Q: The target is a DUF3850 domain-containing protein: MSKTHKLKIAPVHFIGVMNGTKTAEFRINDRNFQFGDILELCEFDRDEFTGWEVHARVSDVTDVAPYINRGYDEQECDFTQYVMLSIKPYRKIRP

The starting binder is a nanobody, numbered sequentially: EVQLLESGGGEVQPGGSLRLSCAASGFTFSLILMSWYRQAPGKQREWVSTIDDVGNTNYAESVKGRFTISRDNAKNTLYLQMSSLRAEDTAVYYCAAVGLSLSDGLLYGYWGQGTLVTVKP

Modelled complex:
């Protein structure tokens, strides 16, 4: 069963998703994002929703913890649960 | 030079409250995904909460409803308000920052030094 996740998205990223140039979302997998899930990405400018939304389907979930470069921290702990969601937009919602 | 400095830890009785702070520098704080992790003695470090650049938040199930993550972008500070504390919350708490470096296109992650929270029986 696919789930629907409602998320805020900054205007600069919203434009990229709307026009198809931004095909990935970097997030912590705190909602158990899975292949086939829907993201309802609601444009949020500072303290308010603009009313615009773009809906996208998750086409892949990539664990990115192995790709996170550590700074000068010598602790050997992974940044668990970080993922890159591959997305395909399919619907635009006007205010 | 990225720096993350946690503070606000200490001893508290069960049911009590603490507010942790993480002072951040060396990056554009408002653009970075920030998280809290914790590590109890002899346990693996576990994720606690995250807040992104636009204020989407979430929490580990074990702390949901008791902890609140927030950020103040004007002060470059991340917060964790902890309430209804339990013995199981005893741990070193770490703030973490993960972001994309524009200079090389790679993801970078950083930990603070940690602040100890002890919930006394």
């Amino acid at each position: 069963m696919s789930k629907t996740h409602k998320l805020k998205i900054a205007p600069v990223h919203f434009i990229g998703v709307m026009n198809g140039t931004k095909t990935a979302e970097f997030r912590i997998n705190d909602r158990n994002f899975q292949f086939g899930d829907i993201l309802e990405l609601c444009e949020f400018d500072r303290d308010e929703f603009t009313g615009w939304e773009v809906h996208a389907r998750v086409s892949d979930v990539t664990d990115v913890a192995p790709y996170i470069n550590r700074g000068y921290d010598e602790q050997e702990c992974d940044f668990t649960q970080y993922v890159m969601l591959s997305i395909k937009p399919y619907r635009k919602i006007r205010p | 030079e990225v720096q993350l400095l946690e503070s606000g830890g200490g001893e508290v009785q069960p049911g009590g409250s603490l507010r942790l702070s993480c002072a951040a520098s060396g990056f554009t704080f408002s653009l970075i995904l920030m998280s809290w992790y914790r590590q109890a003695p002899g346990k693996q470090r576990e994720w606690v909460s995250t807040i992104d650049d636009v204020g989407n938040t979430n929490y580990a199930e074990s702390v949901k409803g008791r902890f609140t993550i927030s950020r103040d972008n004007a002060k470059n500070t991340l917060y964790l308000q902890m309430s209804s504390l339990r013995a199981e919350d005893t741990a070193v708490y770490y703030c973490a920052a993960v972001g994309l470096s524009l200079s090389d296109g790679l993801l970078y992650g950083y930990w603070g030094q940690g602040t100890l929270v002890t919930v006394k029986p």

A: All structures and binding outcomes here are computed predictions, not laboratory measurements.

Q: Round 1 makes L33F in CDR1 with T50I and N56F in CDR2. Binder L33 touches target Y82, T50 touches target I28, and N56 meets target L7 and K8. Would this variant lose grip?

A: Yes, its predicted grip loosens greatly. No reliable pose emerges, so no single substitution can be blamed.

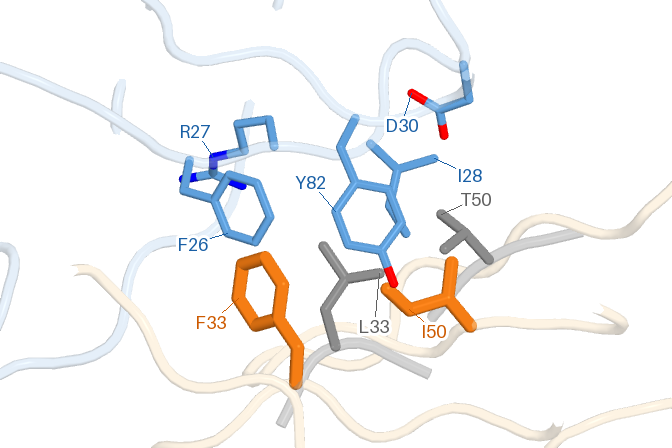
L33F and T50I near target F26, I28 and Y82, with old side chains gray, new ones orange and target residues blue. Throughout, dashed lines are the polar contacts of just the one model drawn; the text follows the consensus of the predictions, so the two can differ.

Q: Round 2 makes A96L in CDR3, where alanine rests against target F79. Does binding drop?

A: Yes, predicted binding drops sharply, and the binder's placement becomes uncertain. There is probably too little room for leucine.

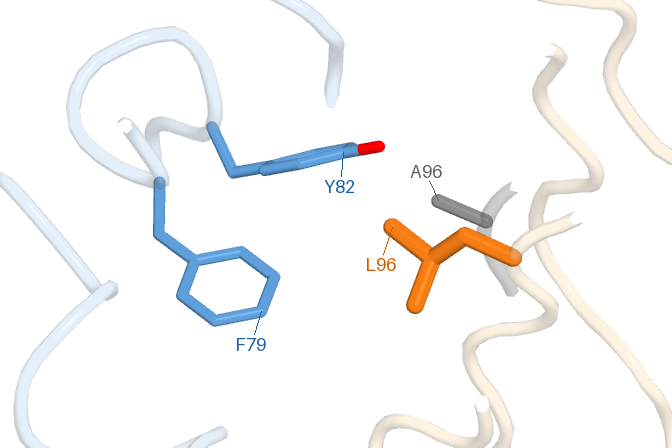
A96L beside target F79 and Y82.

Q: Round 3 combines L33Y with D52S and D53S in CDR2. Binder L33 touches target Y82, D52 forms a salt bridge with target R27, and D53 grazes target A10. Which way does binding move?

A: Steeply downward in the prediction, with no dependable pose. Removing the charge that pairs with target R27 may contribute.

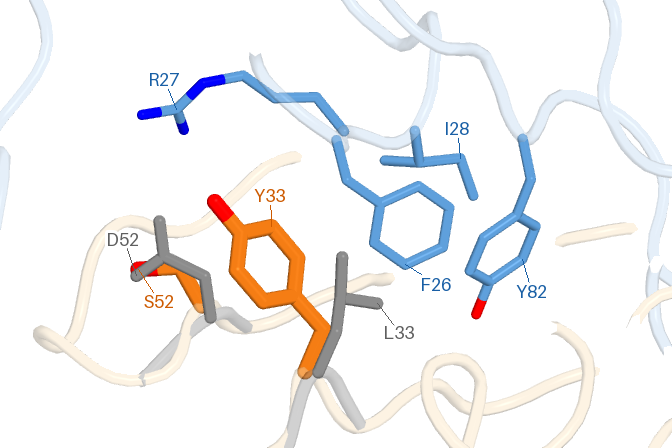
L33Y and D52S overlaid on the earlier pose, near target R27 and Y82.

Q: Round 4 makes S35W, A96V and G109M. Binder S35 in CDR1 hydrogen-bonds to target Y82, A96 touches target F79, and G109 in CDR3 bonds backbone to backbone with target N69 and G71. Is this beneficial?

A: No, it is predicted to be detrimental. The pose is unresolved, but enlarging these small residues plausibly crowds the interface.

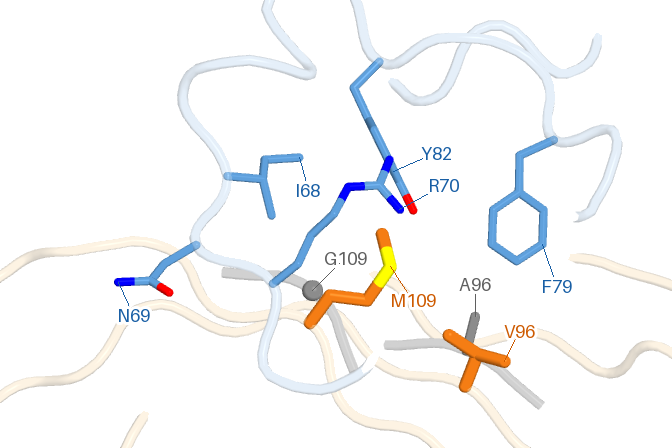
G109M and A96V near target N69, F79 and Y82.

Q: Round 5 makes T50M, N56D and Y108N. Binder T50 touches target I28, N56 meets target L7 and K8, and Y108 in CDR3 lies against target N69. Would the variant lose grip?

A: Yes, its modelled grip is far looser, with no trustworthy structure to explain why. The start remains the best design so far.

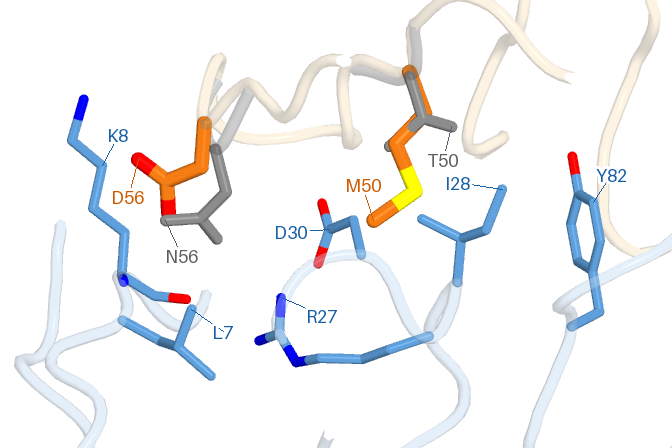
N56D and T50M overlaid on the earlier pose, near target L7, K8 and I28.

Q: Round 6 makes L33Q, T50V and G55Y. Binder L33 touches target Y82, T50 touches target I28, and G55 in CDR2 brushes target K8. Does binding drop?

A: No, predicted binding climbs greatly, and all three substitutions carry forward. Binder Q33 lies against target R27 and hydrogen-bonds to the target's I28 backbone, while V50 touches target I28 and D30. The binder's V54 and Y55 backbones bond to target K8, and N58 gains a hydrogen bond to target D30. Glutamine's amide can pair with backbone as leucine cannot, which may help, though no substitution is isolated.

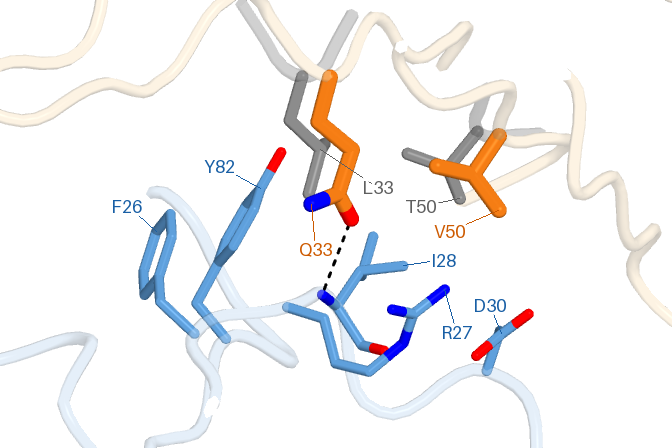
L33Q and T50V near target R27, I28 and D30.

Q: Round 7 applies Q33F, Y55G and N58Y to that design. The old residues hydrogen-bond to target I28, K8 and D30, respectively. Which direction does binding take?

A: Far downward, as computed. No pose is convincing, but losing the amides of binder Q33 and N58 could remove useful hydrogen bonds.

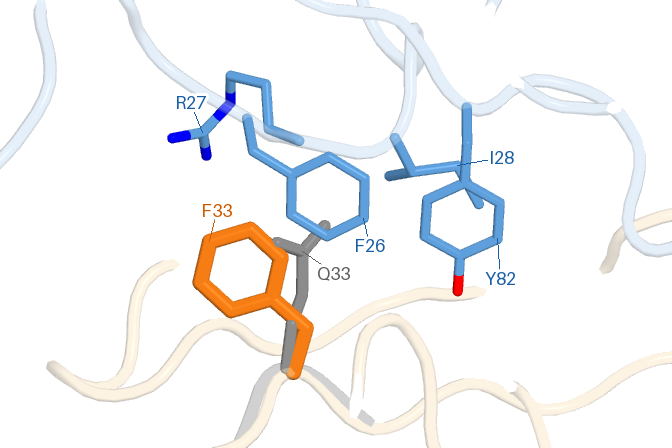
Q33F overlaid on the earlier pose, near target F26, R27 and I28.

Q: Round 8 makes Q33F, V50T and L106A. Binder Q33 meets target R27 and I28, V50 touches target I28 and D30, and L106 in CDR3 skims target N69. Does engagement benefit?

A: No, predicted engagement suffers badly. Binder F33 contacts target F26, R27, I28 and Y82 but lacks the hydrogen bond. Binder T50 keeps only target I28, A106 grazes target R70, and Y55 loses its bond to target K8. Aromatic packing apparently fails to offset these losses.

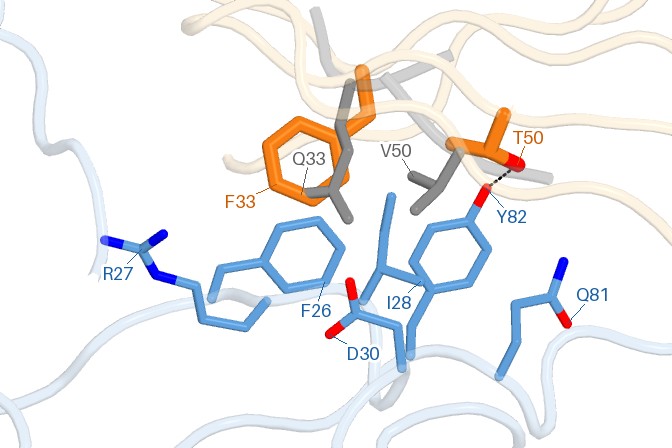
Q33F and V50T near target F26, I28 and Y82.

Q: Round 9 makes Q33D, L107M and G109W. Binder Q33 bonds to target I28, and L107 in CDR3 nestles against target F26, V64 and I68. The binder's L107 and G109 backbones both bond to target N69. Would grip be lost?

A: Yes, the predicted grip weakens greatly and the pose shifts. Binder D33 bonds to target Y82, M107 touches target F79, and W109 lies against target C77, D78 and F79. The backbone pairing disappears, perhaps because tryptophan cannot fit where glycine sits.

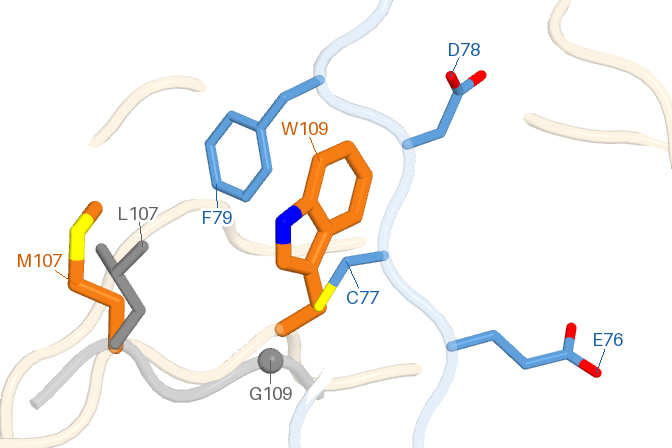
G109W and L107M near target C77, D78 and F79, with the old binder overlaid on the new pose.

Q: Round 10 makes N58D in CDR2. The asparagine hydrogen-bonds to both backbone and side chain of target D30. Does binding drop?

A: Yes, computed binding drops steeply, leaving no reliable pose. Aspartate is similar in size but lacks the amide's hydrogen-bond donor, and its charge probably repels target D30.

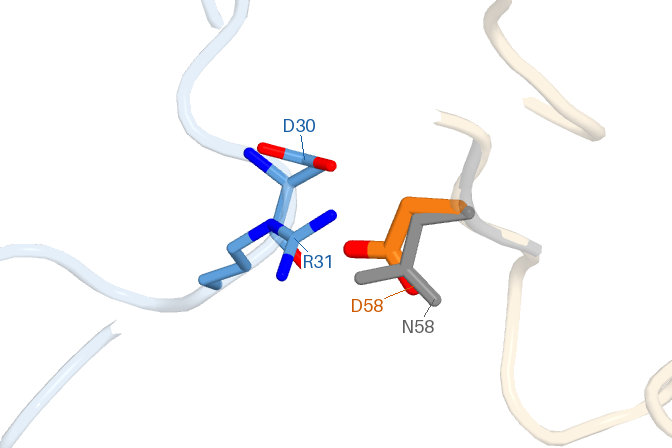
N58D overlaid on the earlier pose, beside target D30 and R31.

Q: Round 11 makes Y55D, N56W and N58E. Binder Y55 and N56 hydrogen-bond to target K8, and N58 to target D30. Which way does binding go?

A: Sharply downward in the prediction. Binder D55 has no stable contact, W56 moves to target D30 and R31, and E58 scarcely reaches target D30. Binder T57 also loses its backbone bond to target R31. Losing the bonds to target K8 and placing another acid near target D30 may both hurt.

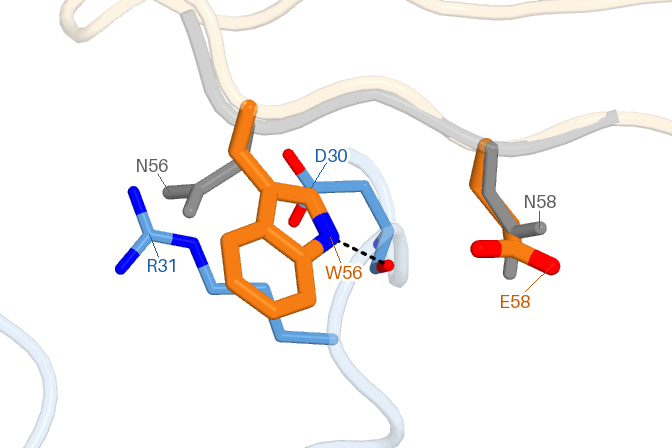
N56W and N58E near target D30 and R31, with the old binder overlaid on the new pose.

Q: Round 12 makes I32Y in CDR1, where isoleucine has no consistent target contact. Can this be regarded as beneficial?

A: Yes, it is predicted to be beneficial, giving a new best design so far. The tyrosine makes no lasting contact either. Binder Q33 gains packing and a hydrogen bond with target F26, and W111 gains packing with target D73. Meanwhile, binder Y37 and V54 lose bonds to target T80 and K8, and A96 loses contact with target F79. These trades do not clearly explain the gain, which may reflect an indirect effect on loop shape.

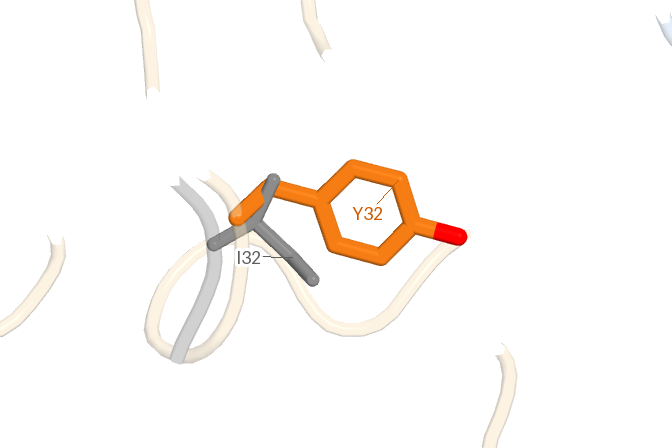
I32Y, with no target residue close enough to draw.

Q: Round 13 makes N56L, L107V and Y110G. Binder N56 bonds to the target's K8 backbone, L107 touches target F26, V64 and I68, and Y110 in CDR3 rests on target G71. Would the grip loosen?

A: Yes, it is expected to loosen greatly. Placement is uncertain, but removing an amide and shrinking the CDR3 side chains could cost both bonding and packing.

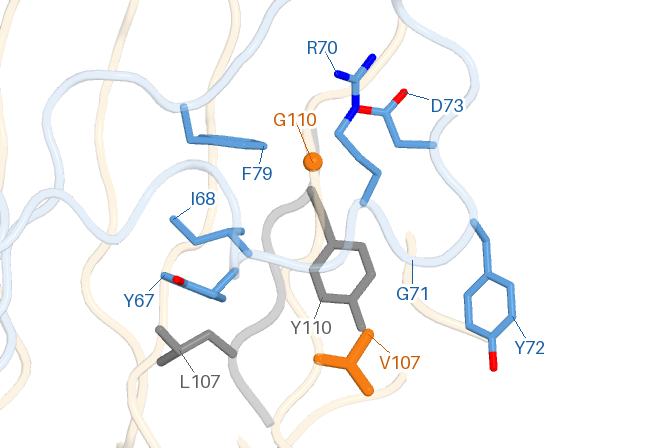
L107V and Y110G overlaid on the earlier pose, near target I68, G71 and F79.

Q: Round 14 makes V98Y in CDR3, where valine sits among target F26, F79 and Y82. Does binding fall?

A: Yes, predicted binding falls a long way, with no credible pose. Tyrosine is probably too large for this aromatic cluster.

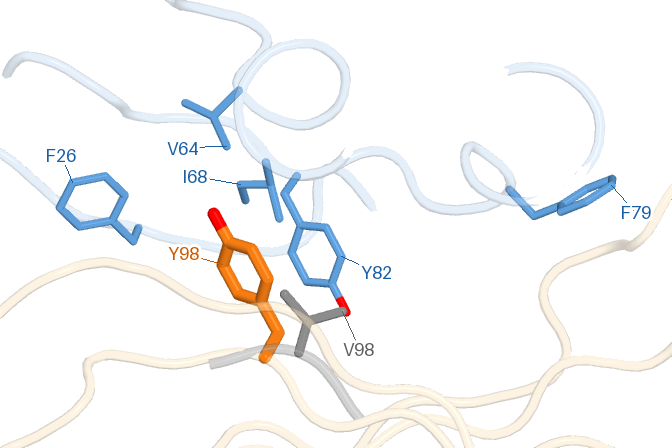
V98Y near target F26, F79 and Y82.

Q: Round 15 makes V50L, N56E and L106T. Binder V50 touches target I28 and D30, N56 meets target L7 and K8, and L106 skims target N69. In which direction does binding change?

A: Strongly downward, as modelled. Binder L50 touches target I28 and Y82, and T106 meets target N69. Binder E56 forms a salt bridge with target K8 but no longer bonds to its backbone, and Q33 loses its bonds to target F26 and I28. Those backbone bonds may matter more than the new charge pair.

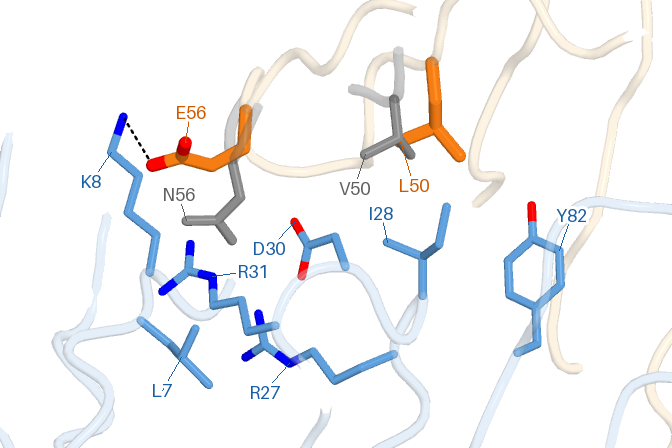
N56E and V50L near target K8, I28 and Y82.

Q: Round 16 makes V50I, Y55R and Y108L. Binder V50 touches target I28 and D30, Y55 bonds through its backbone to target K8, and Y108 lies against target N69. Is this beneficial?

A: No, it is predicted to be highly detrimental. Those contacts persist, and binder R55 adds a salt bridge with target D47. However, binder W47 and W111 lose packing with target Q81 and D73, and L107 loses a hydrogen bond to target N69, suggesting a poorer overall fit.

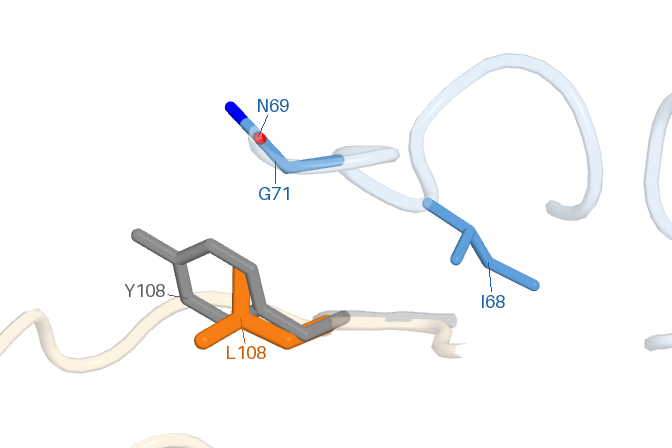
Y108L near target I68, N69 and G71.

Q: Which design is best overall?

A: The round 12 design, carrying I32Y, L33Q, T50V and G55Y. It is predicted to bind far better than the start, with moderate confidence in its interface: EVQLLESGGGEVQPGGSLRLSCAASGFTFSLYQMSWYRQAPGKQREWVSVIDDVYNTNYAESVKGRFTISRDNAKNTLYLQMSSLRAEDTAVYYCAAVGLSLSDGLLYGYWGQGTLVTVKP

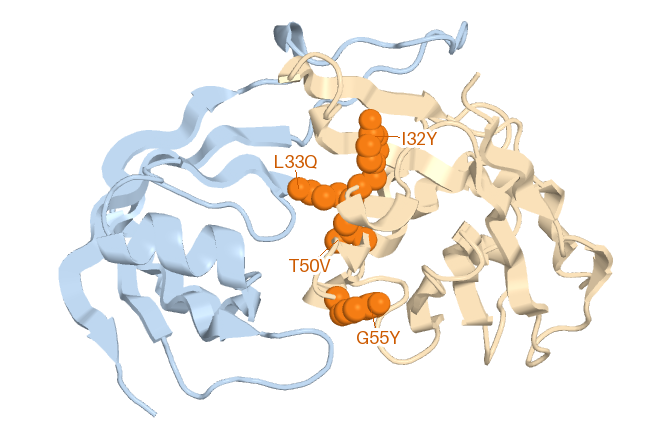
The final complex, with the target pale blue, the binder pale orange and the substituted side chains as orange spheres.

Q: What does this target want from a binder?

A: The predictions favor amides that reach the target's backbone: binder Q33 at target F26 and I28, N56 at target K8, and N58 at target D30. Alongside them, acidic binder D52 pairs with target R27, and compact V50 meets target I28. Tyrosine is favored at binder position 32, apparently indirectly.

In CDR3, the favored design sets aliphatic V98 and L107 against the hydrophobic patch around target F26, while the binder's L107 and G109 backbones pair with target N69. The binder's framework contributes too, with Y37 and W47 at target Q81, and R45 and W111 at target Q75 and C77.

The clearest things to avoid are extra bulk at binder positions 96 and 98 and an acid at 58. Aromatics at 33, larger residues at 50 and replacements of N56 or G109 are also disfavored in the predictions, though only as parts of combined substitutions.